Researcher: The target is a peptidylprolyl isomerase from Acaulospora morrowiae, possibly a single domain of it: MVLKSKMIEFSKTVCIETIKPGDGKTYPKKGDTVKINYVGKFQDGRIFASTQAGYAFECKIGVGQVIKGWDEGVMKLSLGEQARLTIPPEDAYGSHGFGSVIGPDSTLIFDIELLGIS

The starting design is a nanobody, numbered sequentially along its chain: QVQLVESGGGVVQAGGSLRLSCAASGSGVIILEMAWYRQAPGNVRRLVAAINTDNGRTNYEDSVRGRFTISRDNAENTVSLQMNSLKPEDTAIYYCNVKVIELLMTEAYNSWGQGTQVTVSS

How does it sit on the target?

Modeller: Mostly through CDR3. Binder Leu104 lies among the target's Tyr38, Phe57, Ile67, Trp70 and Phe110, its backbone hydrogen-bonded to Ile67 and Tyr93. Binder Leu103, Met105 and Thr106 make contacts on either side, while binder Ile30 in CDR1 and Ile101 rest against target Phe98. All structures and binding effects here are computed estimates that experiments would have to confirm.

Researcher: Binder Met105 leans on target Phe57 and Gln65. What does p.Met105Leu do?

Modeller: It is predicted to be neutral, so the parent sequence, the best design so far, stays. Leucine only grazes target Phe57, Gln65 and Val66, but a similar hydrophobic side chain apparently suffices.

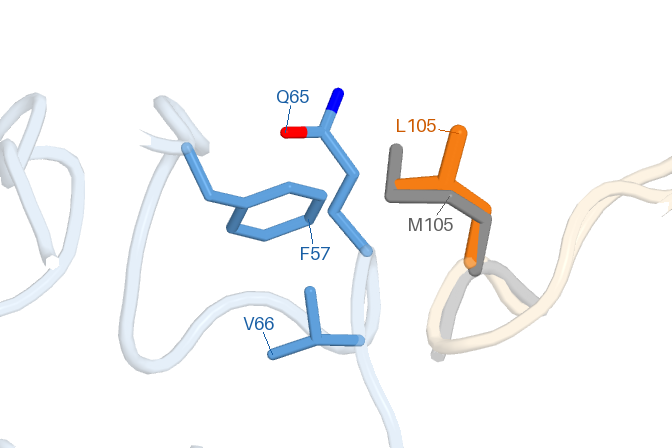
The p.Met105Leu substitution beside target Phe57, Gln65 and Val66, with the old side chain gray, the new one orange and target residues blue. Here and below, any dashes link polar atoms that lie close in one sampled model; the text goes by what most predictions agree on, which may be fewer bonds.

Researcher: What about p.Leu104Trp, in the target pocket lined by Tyr38, Trp70 and Phe110?

Modeller: That variant ranks far lower and has no reliable binding pose. The indole is probably too bulky for the space leucine fills.

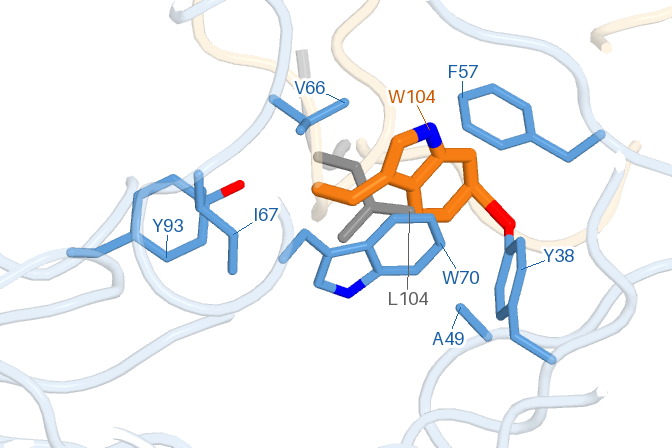
Close-up of p.Leu104Trp with target Tyr38, Phe57, Ile67 and Trp70.

Researcher: Next, p.Glu102Arg comes with p.Leu104Ser. Binder Glu102 only brushes target Phe57 and Phe98, while Leu104 fills the pocket.

Modeller: A large predicted loss, with no convincing placement. A small, polar serine would leave the nonpolar pocket unfilled, though the two effects aren't separated.

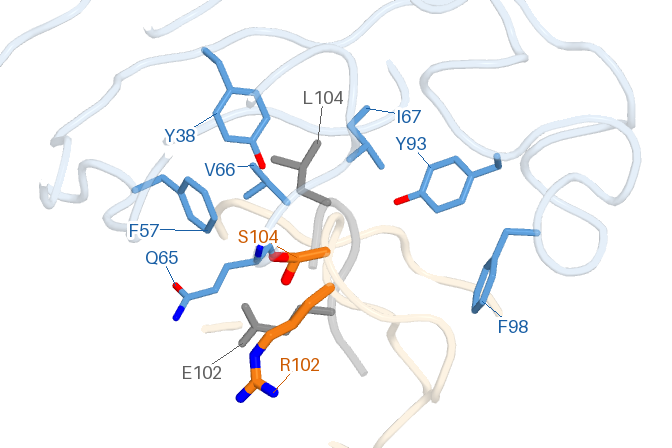
The p.Leu104Ser and p.Glu102Arg pair with target Tyr38, Phe57, Ile67 and Phe98.

Researcher: And p.Ile30Asn, p.Glu102Phe and p.Leu103Asp? All three original residues meet target Phe98, Glu102 only lightly, and Leu103 also contacts target Phe48, Tyr93 and Ile102.

Modeller: The predicted effect is strongly negative, and the pose is uncertain. Two hydrophobic contacts turn polar, and burying aspartate among aromatic rings is likely costly, but no single substitution can be blamed.

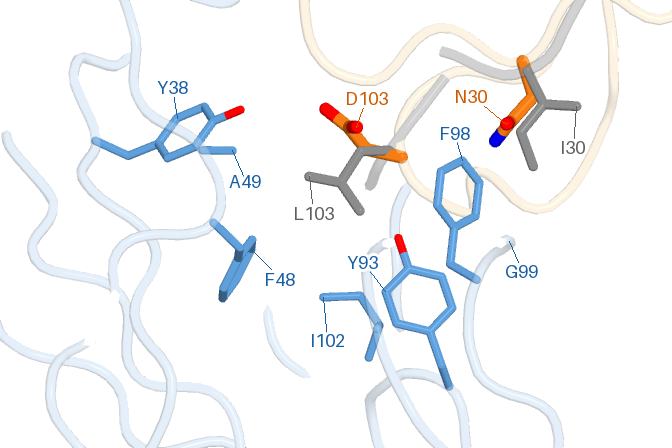
The p.Leu103Asp and p.Ile30Asn substitutions laid onto the parent's pose, near target Phe48, Tyr93 and Phe98.

Researcher: Suppose both leucines change, through p.Leu103Tyr and p.Leu104Asp, one against target Phe48 and Phe98, the other against Trp70.

Modeller: This ranks much lower, without a dependable pose. A carboxylate would give up its water in the pocket with no positive partner, and tyrosine may crowd the adjoining site.

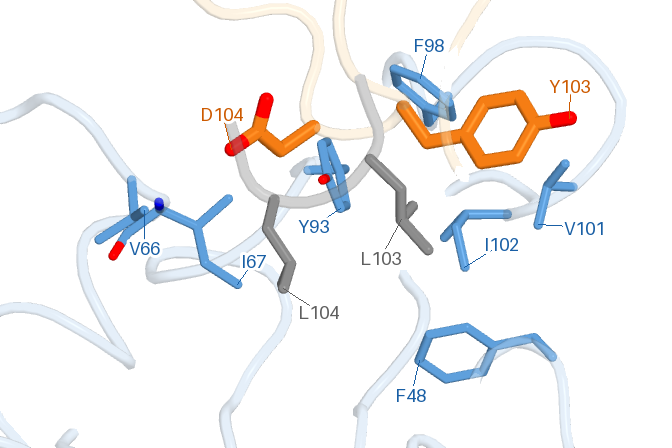
The p.Leu103Tyr and p.Leu104Asp pair laid onto the parent's pose, with target Phe48, Ile67, Tyr93 and Phe98.

Researcher: How about p.Leu104Asn with p.Met105Ile, replacing the pocket residue and its neighbour on target Phe57 and Gln65?

Modeller: The pair is predicted to be highly deleterious, and no clear binding mode emerges. Asparagine is close to leucine in size, which hints that the pocket needs nonpolar character too, although isoleucine may contribute.

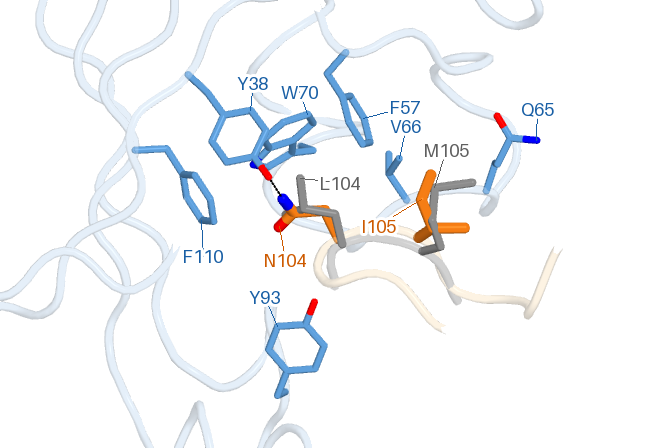
Close-up of p.Leu104Asn and p.Met105Ile with target Tyr38, Phe57, Gln65 and Trp70.

Researcher: Now p.Glu102Lys, p.Leu103Asp and p.Leu104Trp, covering the light touch on target Phe98 and both leucines' aromatic contacts?

Modeller: A large predicted loss, with the complex left unsettled. Tryptophan alone is enough for that, so little can be learned about the other two.

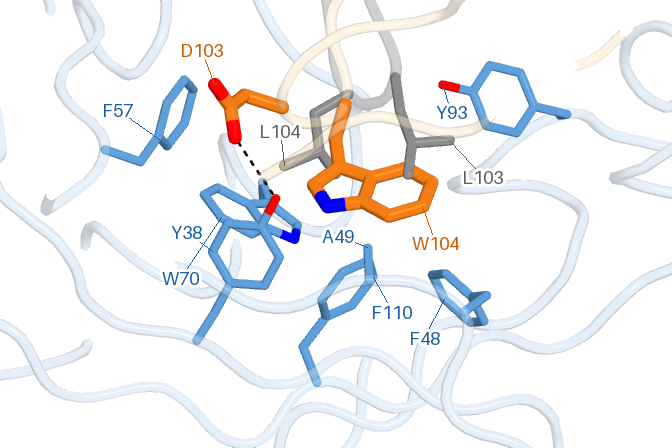
The p.Leu104Trp and p.Leu103Asp substitutions among target Tyr38, Phe48, Trp70 and Tyr93.

Researcher: In CDR1, binder Gly28 scarcely reaches target Phe98. What happens with p.Gly28Leu?

Modeller: It ranks higher and becomes the parent sequence. Leucine settles against target Ala49 and Val101, probably covering nonpolar surface that glycine, lacking a side chain, leaves open.

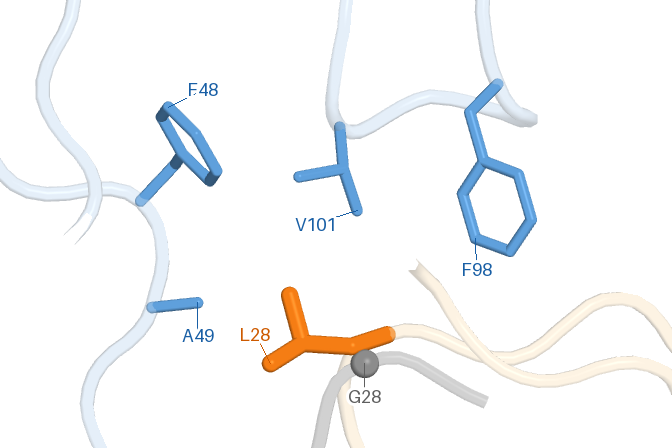
Close-up of p.Gly28Leu with target Phe48, Ala49, Phe98 and Val101.

Researcher: What of p.Ile30His, p.Leu103Tyr and p.Met105Leu? In this parent, Ile30 contacts target Phe98 and Gly99, Leu103 contacts Phe48, Tyr93 and Phe98, and Met105 contacts Phe57 and Gln65.

Modeller: The predicted effect is strongly negative. His30 keeps only target Phe98, Leu105 makes glancing contacts, and Tyr103 adds target Ala49, Ile102 and Phe110, so touching more need not mean fitting better. Since p.Met105Leu is neutral in the earlier parent, suspicion falls on histidine or tyrosine.

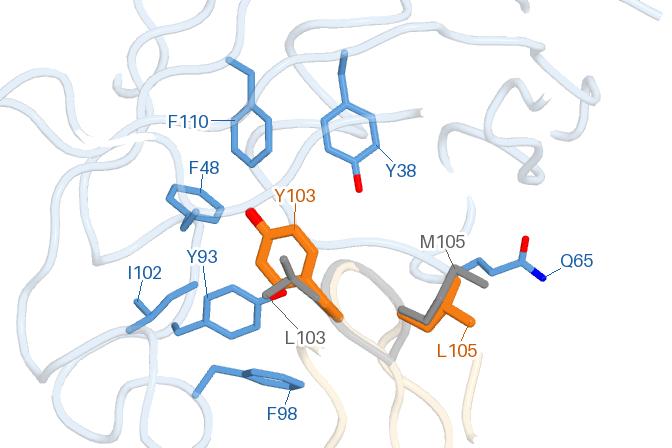
The p.Leu103Tyr and p.Met105Leu substitutions with target Phe48, Gln65, Tyr93 and Phe98.

Researcher: And p.Met105Thr alone, where methionine spans target Phe57 and Gln65?

Modeller: It ranks lower. Threonine retains Phe57 but loses Gln65, and is probably too short and polar to cover this patch.

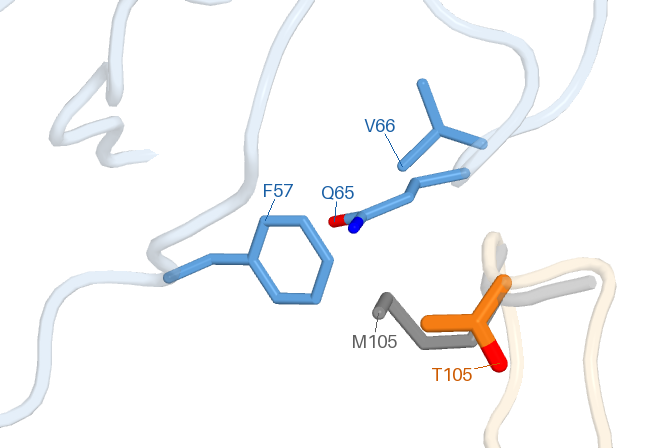
Close-up of p.Met105Thr with target Phe57, Gln65 and Val66.

Researcher: Take p.Leu103Met with p.Leu104Gly, at the residues lying against target Phe48 and Trp70 respectively.

Modeller: They are predicted to be severely deleterious, with no trustworthy pose. Methionine is a conservative replacement, so the likelier cause is glycine emptying the pocket and loosening the hydrogen-bonded backbone.

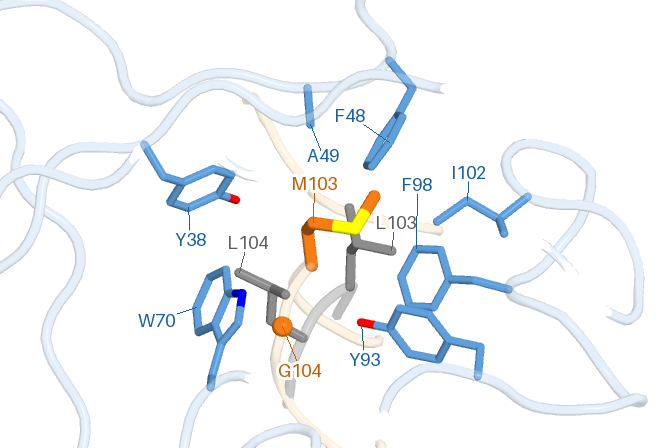
The p.Leu103Met and p.Leu104Gly pair with target Tyr38, Phe48, Trp70 and Phe98.

Researcher: Binder Glu102 now just skims target Phe98. How does p.Glu102Asn fare?

Modeller: It brings a large predicted loss and no reliable pose. So faint a contact doesn't explain that; an effect on the shape of CDR3 is one possibility.

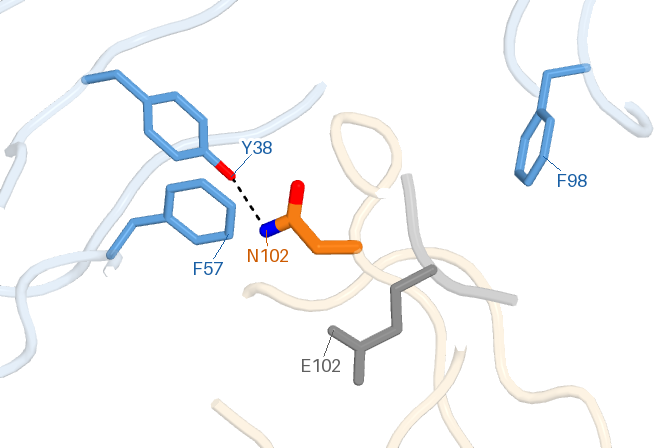
Close-up of p.Glu102Asn with target Tyr38, Phe57 and Phe98.

Researcher: Then p.Leu104Phe with p.Thr106Arg? Beside the pocket leucine, Thr106 hydrogen-bonds to the backbone of target Gly64 and Gln65 and rests on Val66.

Modeller: The variant ranks far lower and cannot be placed with confidence. Arginine lacks threonine's short-range hydroxyl, and phenylalanine adds bulk in the pocket, so either could matter.

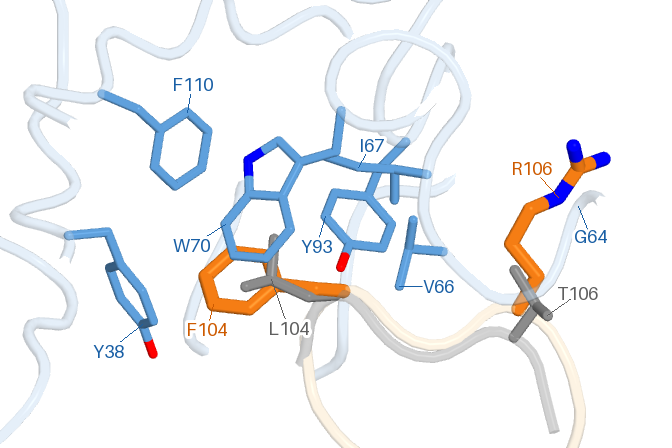
The p.Leu104Phe and p.Thr106Arg pair with target Gly64, Val66, Ile67 and Trp70.

Researcher: What does p.Leu104Phe do by itself, given leucine's contacts from target Phe57 and Ile67 to Trp70?

Modeller: The predicted effect is negative. The backbone hydrogen bonds survive, but the ring trades packing against target Phe57 and Ile67 for Phe48, and binder Leu28 loses target Ala49. The larger side chain seems to shift the fit. This loss is milder than the pair's, suggesting that p.Thr106Arg adds harm there.

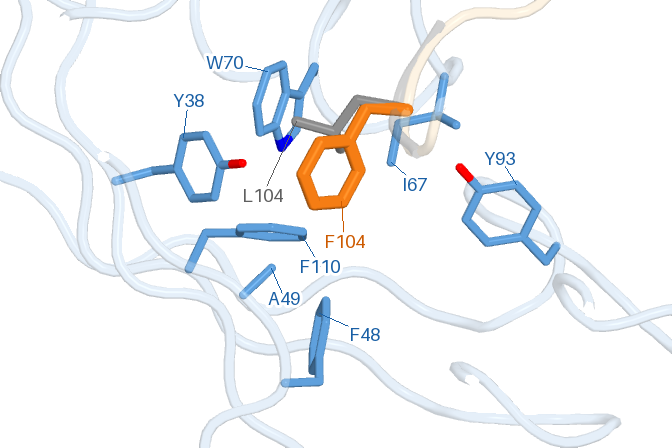
Close-up of p.Leu104Phe with target Tyr38, Phe48, Ile67 and Trp70.

Researcher: Consider p.Leu28Tyr, p.Leu103Gly and p.Thr106Tyr. The originals contact target Ala49 and Val101, the aromatics around Phe48, and the Gly64 to Val66 loop, respectively.

Modeller: Together they rank much lower, leaving no credible pose. Glycine removes a packing side chain and the tyrosines may be too large, but their shares are unknown.

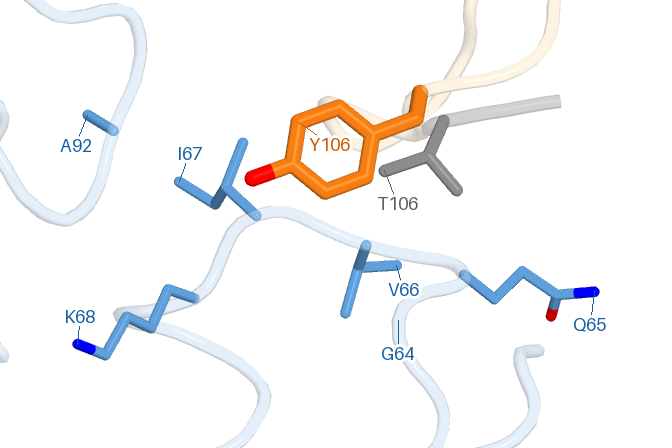
Close-up of p.Thr106Tyr with target Gly64, Gln65, Val66 and Ile67.

Researcher: What about p.Ile30Ala, on target Phe98 and Gly99, with p.Leu104Asp in the pocket?

Modeller: A large predicted loss, and the binding mode is unresolved. A buried charge is the likely problem, with alanine's reduced reach perhaps adding to it.

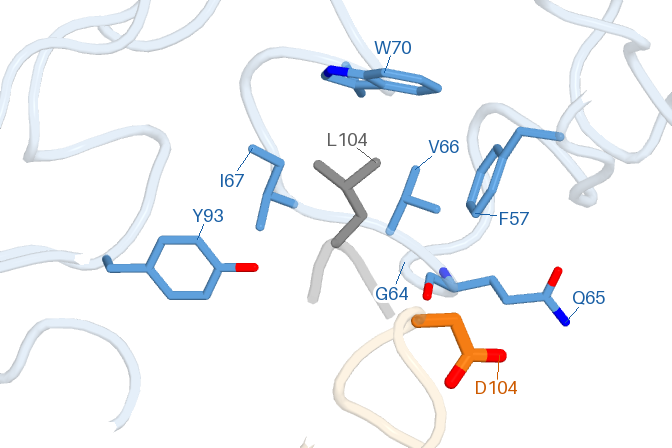
The p.Leu104Asp substitution laid onto the parent's pose, with target Phe57, Ile67, Trp70 and Tyr93.

Researcher: And p.Glu102Arg with p.Met105Phe? Glutamate brushes target Phe98, and methionine lies on Phe57 and Gln65.

Modeller: The pair is predicted to be beneficial, and both are carried into the parent sequence. Phe105 keeps methionine's partners and adds target Cys59 and Val66, while Arg102 still only grazes Phe98. Broader nonpolar coverage is a plausible reason, though neither substitution is isolated. Arginine's tolerance here also points to serine as the trouble in its earlier pairing.

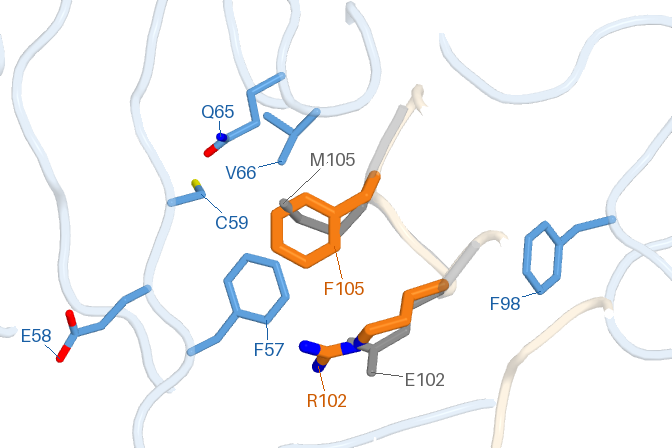
The p.Met105Phe and p.Glu102Arg pair with target Phe57, Cys59, Gln65, Val66 and Phe98.

Researcher: How do p.Ile30Val, p.Leu32His and p.Thr53Val compare? Ile30 touches target Phe98 and Gly99; binder Leu32 and Thr53 have no lasting target contact.

Modeller: They rank about level with the parent sequence, which is retained. Valine keeps target Phe98 but loses Gly99, apparently at little cost, and the other two still make no stable contact.

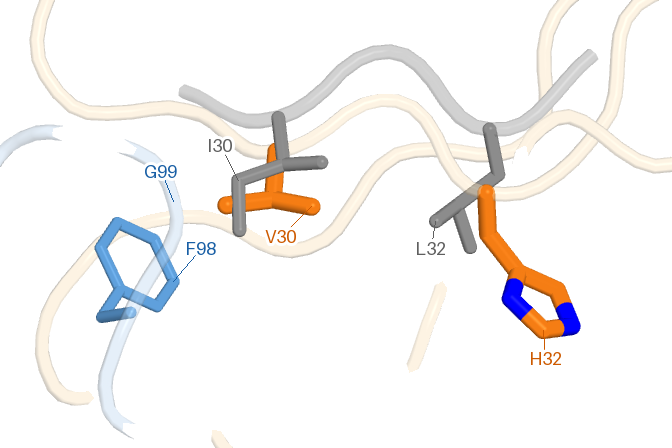
The p.Ile30Val and p.Leu32His substitutions with target Phe98 and Gly99.

Researcher: And p.Ile30Val with p.Val100Phe and p.Tyr109Val? Again only Ile30 has persistent contacts, with target Phe98 and Gly99.

Modeller: A predicted gain, and all three are kept. Val30 holds only target Phe98, and binder Phe100 and Val109 form no lasting contacts, so the interface doesn't explain it. They might help support CDR3, but that is conjecture.

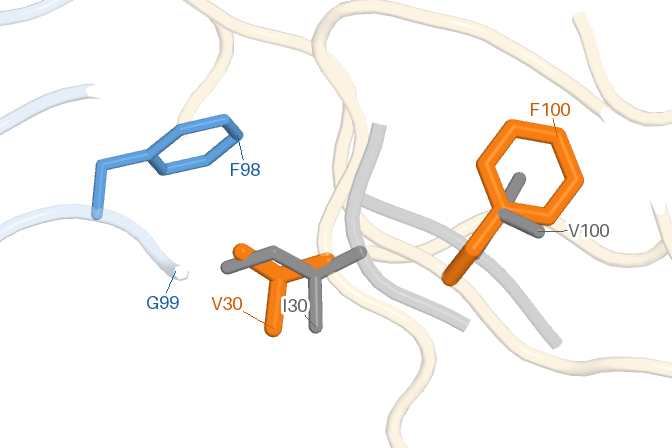
The p.Ile30Val and p.Val100Phe substitutions with target Phe98 and Gly99.

Researcher: Which design is best overall?

Modeller: That last variant, carrying p.Gly28Leu, p.Ile30Val, p.Val100Phe, p.Glu102Arg, p.Met105Phe and p.Tyr109Val. It ranks far higher than the start, with moderate confidence in its predicted interface. Its sequence is: QVQLVESGGGVVQAGGSLRLSCAASGSLVVILEMAWYRQAPGNVRRLVAAINTDNGRTNYEDSVRGRFTISRDNAENTVSLQMNSLKPEDTAIYYCNVKFIRLLFTEAVNSWGQGTQVTVSS

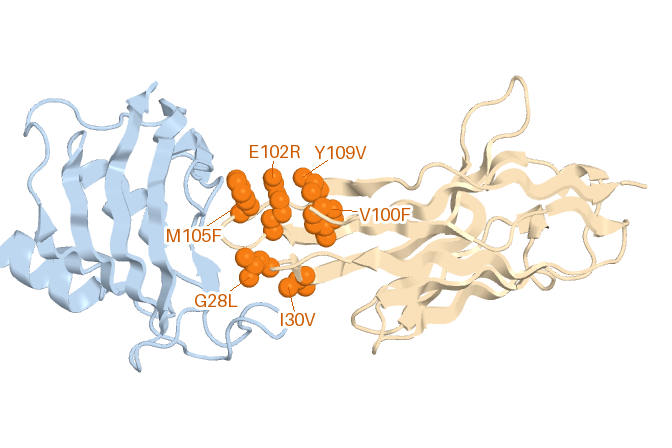
The final complex, with the target pale blue, the binder pale orange and side chains that differ from the start as orange spheres.

Researcher: So what does this target want from a binder?

Modeller: The predictions favor a hydrophobic CDR3 tip. Leucine at binder position 104 suits the pocket around target Trp70, with its backbone bonded to Ile67 and Tyr93. Beside it, they favor Leu103 against target Phe48, Tyr93 and Phe98, a sizeable nonpolar residue such as phenylalanine at 105 over Phe57 and Val66, and Thr106 bonded to the Gly64 and Gln65 backbone. Aliphatic binder residues complete the interface: Leu28 on target Ala49 and Val101, and Val30 and Ile101 on Phe98.

They disfavor aromatics at binder position 104, threonine at 105 and asparagine at 102, where glutamate and arginine are tolerated. On the weaker evidence of combined substitutions, they also argue against polar residues or glycine at 103 and 104, tyrosine at 103, and bulky replacements for Thr106.